Changing a nanobody against the periplasmic component of a cobalt ABC transporter

The surface covered by the binder is mostly loops, together with parts of neighbouring strands and the end of the target chain. It mixes charged side chains, small polar ones and nonpolar patches. The target is the periplasmic component of an ABC-type Co2+ transport system from Gammaproteobacteria, and the binder is a nanobody. All structures and outcomes here come from computational prediction, and none has been tested by experiment.

Target sequence: MKKSILASLLLATAVSAPALAHTLWVVPSHFVLSKTGSWVSADISAANMTFVADKGIPVDNVVLYTPDGKKQAIEHKYQGKRKSQVDAELNAEGTYKLELGGPVRFGTMYKVGDERKRLMADKKSRAKELPANATDVVTSQSRSRSVAFITVNKPTSEVLALKNEGLEFKSSVHPADIVAGEPVTFTFLVNGKALAGVELEVSYEGERYRDEAGRVQHKTDATGQFTYTPVEAGVFLIEASYSAKADSELADQIREGLTVTLEAALP

Starting nanobody: EVQLVESGGGLVQPGGSLRLSCVGSGRTFKRAEMGWYRQAPGQEPEFLARIGTRRLAYYADSVKGRFTISRDLAKSTVYLQMDYLKPEDTAVYYCNAFDLLDGKTAWGQGTQVTVSS

Structure prediction before any mutation:
């Protein structure tokens, strides 16, 4: 009991420390547009300071969902040193979803002596690559997504529908109708189930210009809910994470991650 | 769960005005997005206007500039102000409520508007 608890805690700490040094986000240039045929640009970065670009990342997995829930091809992509960018022309009225990430990944952490090592392997495939003297072997299944929404004139809800896969959210207020000073209730779900204990951090733009960053840390309540009131108008980020033990054919534990970029309008 | 009752319909002359009311009840009314639709005999329902839970409002092109949606949360009521009415506006007018958290839609029973000399 104590050994397995300590091993799980150590692995969670070791795996999460390097990954948590940078937060992945997607920030569209516009959250609301008044007419079809408008262009939107989106910045994508893995960064320590919210919305201050630091590392460009591959954008092969960026998807734009149109208001009817279908995918639109993104023809204009660029991976820079500090950030990646995509451009899209928005030819339908309604709410679009811009989504980065999504594939399930497996990693196996182990030790040889005092050295920590990592394989890109699940529980079935690790045996071919795991050395005979490996100790403290833990295989993790991870999935991470970053999402943002753009509304052209008419707010619609098709892209807000759950896929019941991974870490997702629902909001009591349409993304285009969030206003500073007014509370928003979010429900967080893992594989379609609203769960308590989803870890949340909310940050908003301008951290480097304030004496305090102003981040809010919470966990979802018994109904999977968290209520947040944006402090001021502007862009904010919700980072949600969920970890649980899993003893499956493929993994010893799961990690689900989601970042949501939203904008609060002036009152 | 959400129950809606429309009122304020009636007979009006072309160029006139009417204000429709939709009184809502139920525990989730205040968080619902509210909309107005109309249906003339033998026609498909036509979207007119929608108002979000805060202040976002959207209108169909056919009524933009003539119709105004508004809401009073204290009175649990949504309004449709209709100005410069035309005979083509004759229809049964319905309000609806859509709850973003549970995905459920509720409809009212409708109120008749007749625009005629």
């Amino acid at each position: 009991m104590k050994k397995s608890i300590l091993a799980s805690l150590l692995l969670a700490t070791a795996v999460s420390a390097p990954a948590l040094a940078h937060t992945l986000w997607v920030v569209p240039s516009h959250f609301v547009l008044s007419k079809t045929g408008s262009w939107v640009s989106a910045d994508i970065s893995a960064a320590n300071m919210t919305f201050v670009a630091d590392k460009g990342i591959p954008v092969d997995n960026v998807v734009l969902y149109t208001p009817d829930g279908k995918k639109q091809a993104i023809e204009h992509k660029y991976q820079g040193k500090r950030k990646s960018q995509v451009d899209a022309e928005l030819n339908a009225e309604g709410t679009y979803k811009l989504e980065l990430g999504g594939p399930v990944r497996f990693g196996t952490m182990y030790k040889v002596g005092d050295e920590r090592k990592r394989l890109m392997a699940d529980k079935k495939s690790r045996a071919k690559e795991l050395p005979a003297n490996a100790t403290d072997v833990v295989t993790s299944q991870s999935r991470s997504r970053s999402v943002a929404f753009i509304t052209v004139n008419k707010p619609t809800s098709e892209v807000l529908a759950l896929k019941n896969e991974g870490l997702e959210f629902k909001s009591s207020v349409h993304p285009a109708d969030i206003v500073a000073g007014e509370p928003v209730t979010f429900t967080f779900l893992v594989n379609g189930k609203a769960l308590a204990g989803v870890e949340l951090e909310v940050s908003y733009e301008g951290e480097r210009y304030r004496d305090e960053a102003g981040r809010v840390q919470h966990k979802t309540d018994a109904t999977g809910q968290f209520t947040y009131t944006p402090v001021e108008a502007g862009v904010f980020l919700i980072e949600a994470s969920y970890s649980a033990k899993a003893d499956s054919e493929l993994a010893d534990q799961i990690r689900e991650g989601l970042t949501v970029t939203l904008e609060a309008a002036l009152p | 769960e959400v129950q809606l009752v429309e009122s304020g319909g009636g007979l009006v002359q072309p160029g006139g005005s009417l204000r429709l009311s939709c009184v809502g009840s139920g525990r989730t009314f205040k968080r619902a997005e509210m909309g107005w639709y109309r249906q003339a005999p033998g026609q498909e329902p036509e979207f007119l206007a929608r108002i979000g839970t805060r202040r976002l409002a959207y209108y169909a092109d056919s009524v933009k500039g003539r119709f105004t949606i508004s809401r009073d949360l204290a009175k649990s009521t949504v309004y449709l102000q209709m100005d410069y009415l035309k005979p083509e506006d004759t229809a049964v007018y319905y309000c609806n409520a859509f709850d973003l958290l549970d995905g459920k839609t509720a409809w009212g029973q409708g109120t008749q508007v007749t625009v005629s000399s």

Residues are numbered sequentially along each chain, without an antibody numbering scheme. At the start, the binder's CDR2 loop lies around target Asp177, while CDR3 covers the target stretch from Lys170 to His174. Each variant is built on and compared with the template, meaning the best design so far.

1. Problem: What does histidine in place of Thr53, in the binder's CDR2, do? Solution: It is predicted to impair binding. The backbone of Thr53 forms a hydrogen bond with target Asp177, whereas the histidine variant has no reliable docked position. The ring may be too bulky for a spot so close to the target. The template stays.

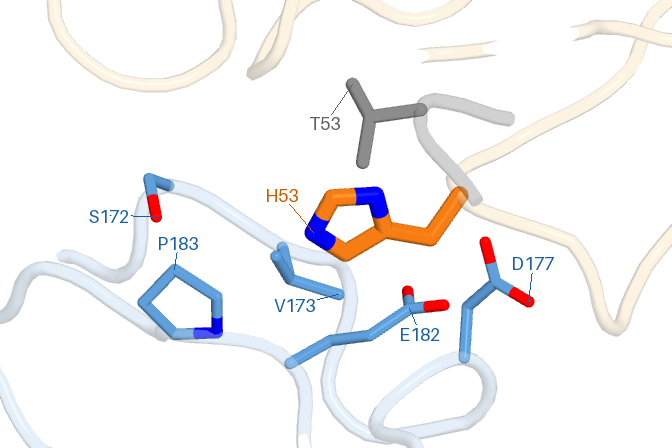
Histidine (orange) in place of Thr53 (gray), with target residues Ser172, Val173, Asp177, Glu182 and Pro183 in blue. Here and below, any dashes link polar atoms that lie close in one sampled model; some don't hold up in repeat predictions, and the text doesn't count them.

2. Problem: How does the binder fare with isoleucine in place of Leu101, in CDR3? Solution: Predicted affinity is much lower, and the change is dropped. Leu101 rests against target Lys170, Ser171 and Ser172, but with isoleucine the calculation cannot place the binder with confidence. The two side chains are equally large and both nonpolar, so shape is the likely issue: isoleucine branches right beside the backbone, while leucine branches farther out.

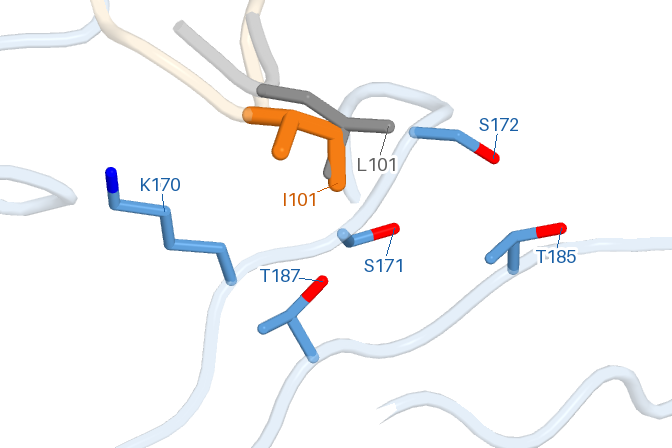
Isoleucine in place of Leu101, near target Lys170, Ser171, Ser172, Thr185 and Thr187.

3. Problem: What follows from proline in place of Thr53 together with glutamate in place of Tyr58, both in CDR2? Solution: The pair is strongly disfavored by the calculation and is set aside. In the template, Tyr58 hydrogen-bonds to target Glu93 and lies against Asn153, Lys154 and Pro155. The variant yields no dependable complex. Proline could distort the backbone that meets target Asp177, and glutamate trades a ring for a negative charge near Glu93. Either change, or both, could be responsible.

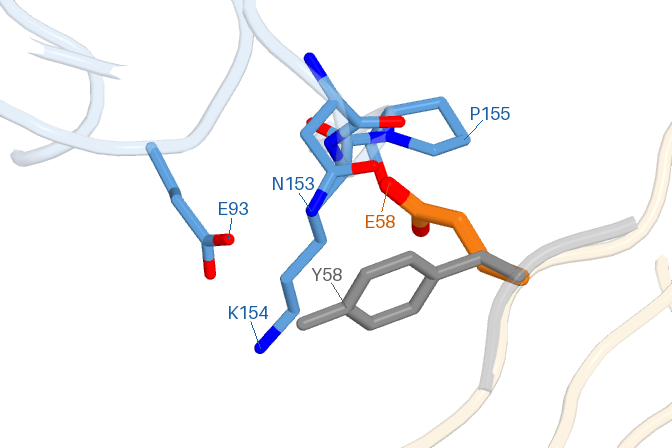
Glutamate in place of Tyr58, with the variant overlaid on the template's pose beside target Glu93, Asn153, Lys154 and Pro155.

4. Problem: What is the effect of glutamate in place of Leu56, in CDR2, combined with arginine in place of Phe98, in CDR3? Solution: Together they are predicted to be very harmful, and neither is kept. Leu56 sits against target Pro155, Ala176 and Asp177, and its backbone bonds to Asp177. Phe98 only grazes target Ser157. The variant's placement is uncertain. An acid in a partly nonpolar niche beside an aspartate is a plausible cause, though the arginine may contribute too.

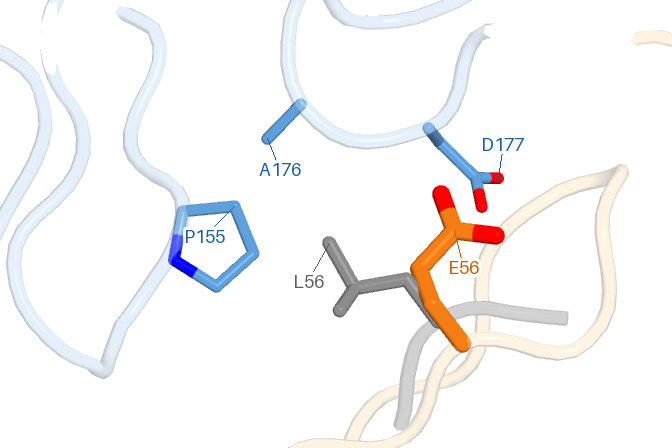
Glutamate in place of Leu56, with the variant overlaid on the template's pose beside target Pro155, Ala176 and Asp177.

5. Problem: What happens with threonine in place of Leu101? Solution: This CDR3 change is predicted to impair binding severely, so leucine remains. No trustworthy arrangement replaces its fit along target Lys170, Ser171 and Ser172. A hydroxyl might seem suited to serines, but threonine is shorter than leucine and, like isoleucine, branches next to the backbone. Both results suggest that this position depends on leucine's shape.

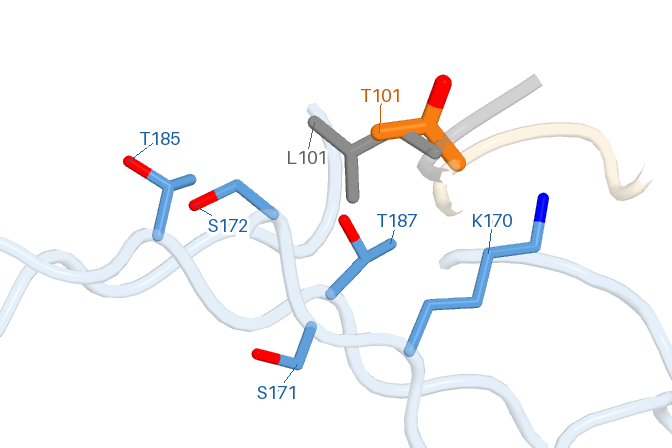
Threonine in place of Leu101, near target Lys170, Ser171, Ser172, Thr185 and Thr187.

6. Problem: How does the calculation judge tryptophan in place of Arg55, in CDR2? Solution: Predicted affinity is far lower, and the template is unchanged. Arg55 bonds through its backbone to target Asp177, and its side chain forms hydrogen bonds to the backbone of Leu266 and Pro267 at the end of the target chain. The tryptophan variant finds no convincing position. A rigid, neutral ring probably cannot match arginine's reach and its supply of hydrogen bond donors.

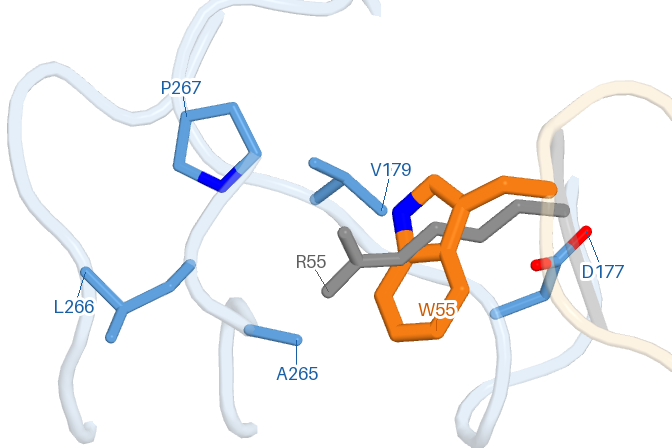
Tryptophan in place of Arg55, near target Asp177, Val179, Ala265, Leu266 and Pro267.

7. Problem: What comes of aspartate in place of Arg31, in CDR1, along with glutamate in place of Gly103, in CDR3? Solution: The pair is predicted to improve binding greatly, and this variant becomes the template. Gly103 has no lasting contact with the target, whereas Glu103 forms a salt bridge with target Lys170. Position 31 just brushes target Ser172, both before and after. Elsewhere, binder Thr53 gains a hydrogen bond to the Ser172 backbone, while the bonds from binder Arg55 to Pro267 and from binder Tyr58 to Glu93 disappear. The pairing of opposite charges is an appealing explanation, but neither change is tested alone, so the gain belongs to the pair.

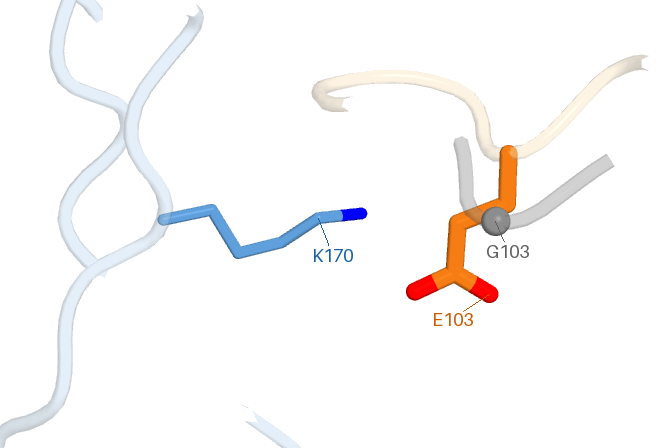
Glutamate in place of Gly103, shown with target Lys170.

8. Problem: What does valine in place of Thr53 do to this template? Solution: It is predicted to be helpful and is carried forward. Valine has nearly the shape of threonine, with a methyl group instead of the hydroxyl. It gives up the hydrogen bond to the backbone of target Ser172 and nestles against target Val173, while its own backbone still bonds to Asp177. Compact nonpolar packing seems worth more here than the polar bond, and the histidine result is consistent with limited room.

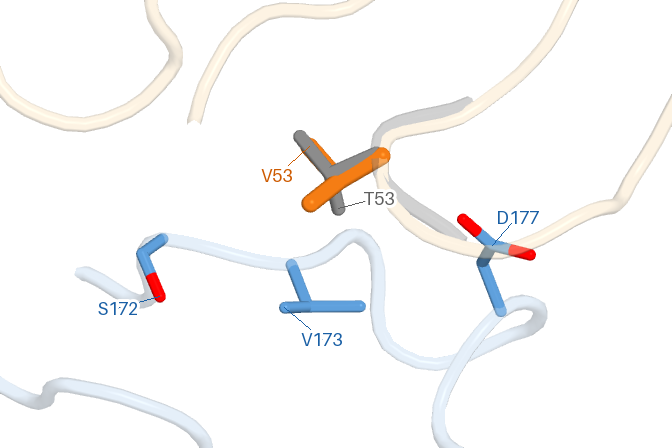
Valine in place of Thr53, near target Ser172, Val173 and Asp177.

9. Problem: How does serine in place of Leu100, in CDR3, affect the design? Solution: The calculation strongly disfavors it, and leucine stays. Leu100 covers target Ser172, Val173 and His174, while serine makes only glancing contact with Lys170, Ser171 and Ser172. The small polar side chain apparently cannot supply the nonpolar surface that Val173 and His174 call for.

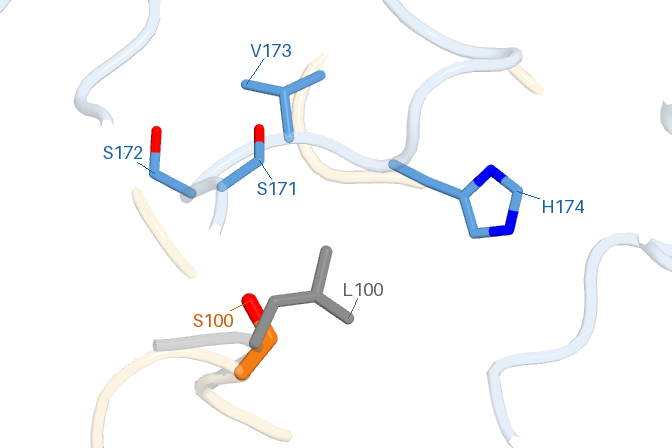
Serine in place of Leu100, near target Ser171, Ser172, Val173 and His174.

10. Problem: What about alanine in place of Asp102, also in CDR3? Solution: The change is predicted to be harmless but offers no clear gain, so it is not adopted. Asp102 only skims target Lys170, and alanine has no consistent target contact. This acid seems to add little, perhaps because binder Glu103 already pairs with the lysine.

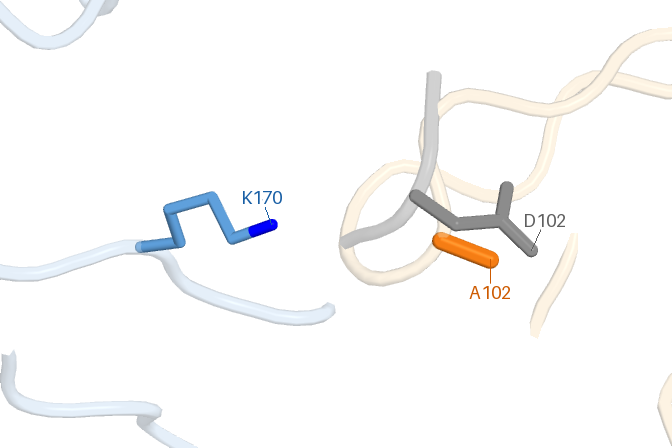
Alanine in place of Asp102, shown with target Lys170.

11. Problem: What results from tryptophan in place of Tyr58, in CDR2? Solution: Predicted affinity is about the same, and the template keeps tyrosine. Both rings lie against target Lys154 and Pro155. Aromatic faces pack well on proline and on the hydrocarbon stem of lysine, and the larger ring appears to do the same job without adding to it.

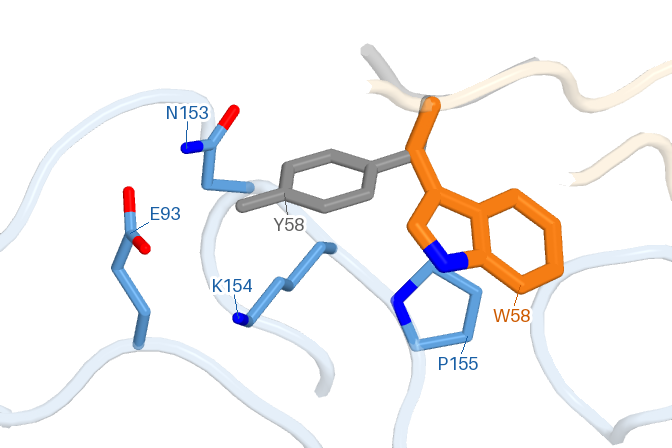
Tryptophan in place of Tyr58, near target Glu93, Asn153, Lys154 and Pro155.

12. Problem: And what results from arginine in place of Tyr58? Solution: Predicted affinity is much lower, so the change is discarded. Arginine still touches target Lys154 but loses Pro155, and the binder shifts on the target. The loss of the aromatic ring, a positive charge beside the lysine, or both may account for this.

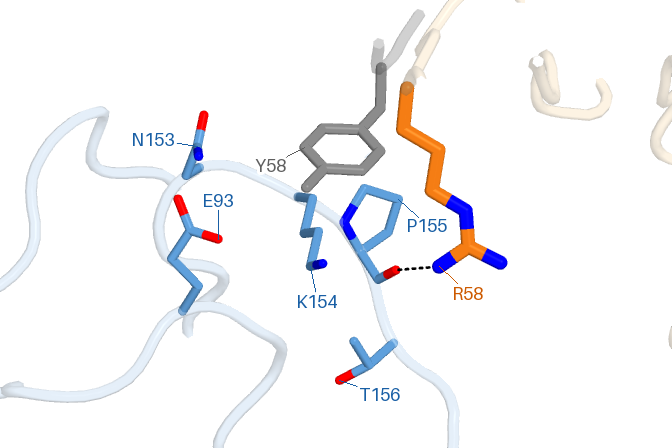
Arginine in place of Tyr58, near target Glu93, Asn153, Lys154, Pro155 and Thr156.

13. Problem: How does the binder fare with phenylalanine in place of both Val53 and Tyr58? Solution: These CDR2 changes are predicted to impair binding heavily, and the template stands. Val53 fits against target Val173 and Tyr58 against Lys154 and Pro155, but the variant cannot be docked reliably. Crowding at position 53 is the likelier cause, since histidine is also disfavored there and position 58 accepts tryptophan. That remains an inference, because the changes come together.

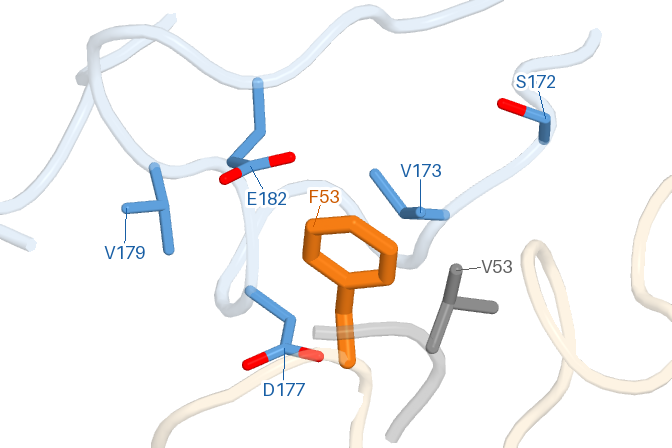
Phenylalanine in place of Val53, near target Ser172, Val173, Asp177, Val179 and Glu182.

14. Problem: What does methionine in place of Leu100, in CDR3, do? Solution: The calculation shows no real preference, so leucine is retained. Methionine covers target Ser172, Val173 and His174 just as leucine does. Taken with the serine result, this suggests that the position needs nonpolar bulk but allows some freedom of shape.

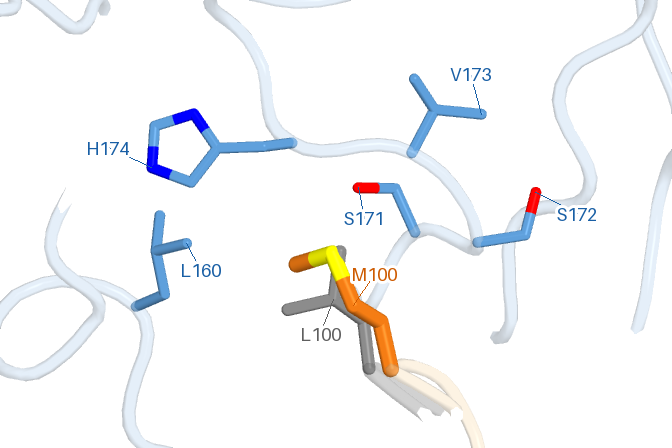
Methionine in place of Leu100, near target Leu160, Ser171, Ser172, Val173 and His174.

The best design overall is variant 8, with aspartate in place of Arg31, valine in place of Thr53 and glutamate in place of Gly103. Its predicted binding is far better than that of the starting nanobody, although confidence in the modelled interface is only moderate.

Final nanobody: EVQLVESGGGLVQPGGSLRLSCVGSGRTFKDAEMGWYRQAPGQEPEFLARIGVRRLAYYADSVKGRFTISRDLAKSTVYLQMDYLKPEDTAVYYCNAFDLLDEKTAWGQGTQVTVSS

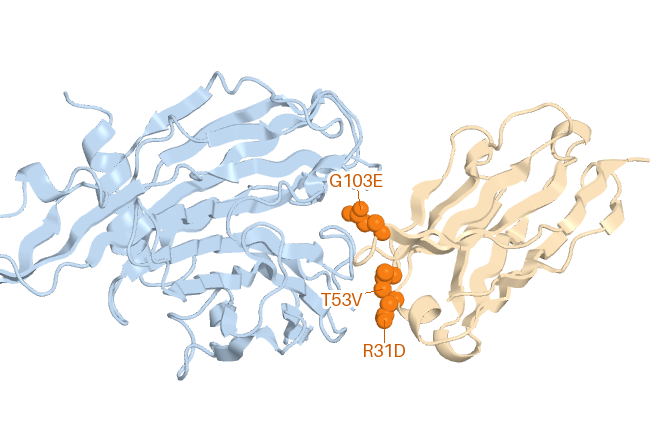
The whole final complex, with the target in pale blue, the binder in pale orange and the side chains that differ from the start as orange spheres.

What does this target want from a binder? In CDR2, the predictions favor a backbone that bonds to target Asp177 from positions 53 to 56. They favor a compact nonpolar valine at 53 against target Val173, arginine at 55 reaching the Leu266 backbone, and tyrosine or tryptophan at 58 over Lys154 and Pro155. Binder Arg54 lies across target Val173, Asp177, Val179 and Glu182 but is never varied, and binder Leu56, against Pro155 and Ala176, is changed only as part of a pair.

In CDR3, the predictions favor leucine or methionine at 100 and leucine at 101, along the target stretch from Lys170 to His174. They also favor glutamate at 103, facing target Lys170, when it comes with aspartate at 31 in CDR1. Position 102 tolerates the loss of its charge. The changes to avoid, by the same calculations, are bulky rings at 53, tryptophan at 55, arginine at 58, serine at 100 and side chains that branch beside the backbone at 101. Proline at 53, glutamate at 56 or 58 and arginine at 98 are suspect, though each appears only in a disfavored pair.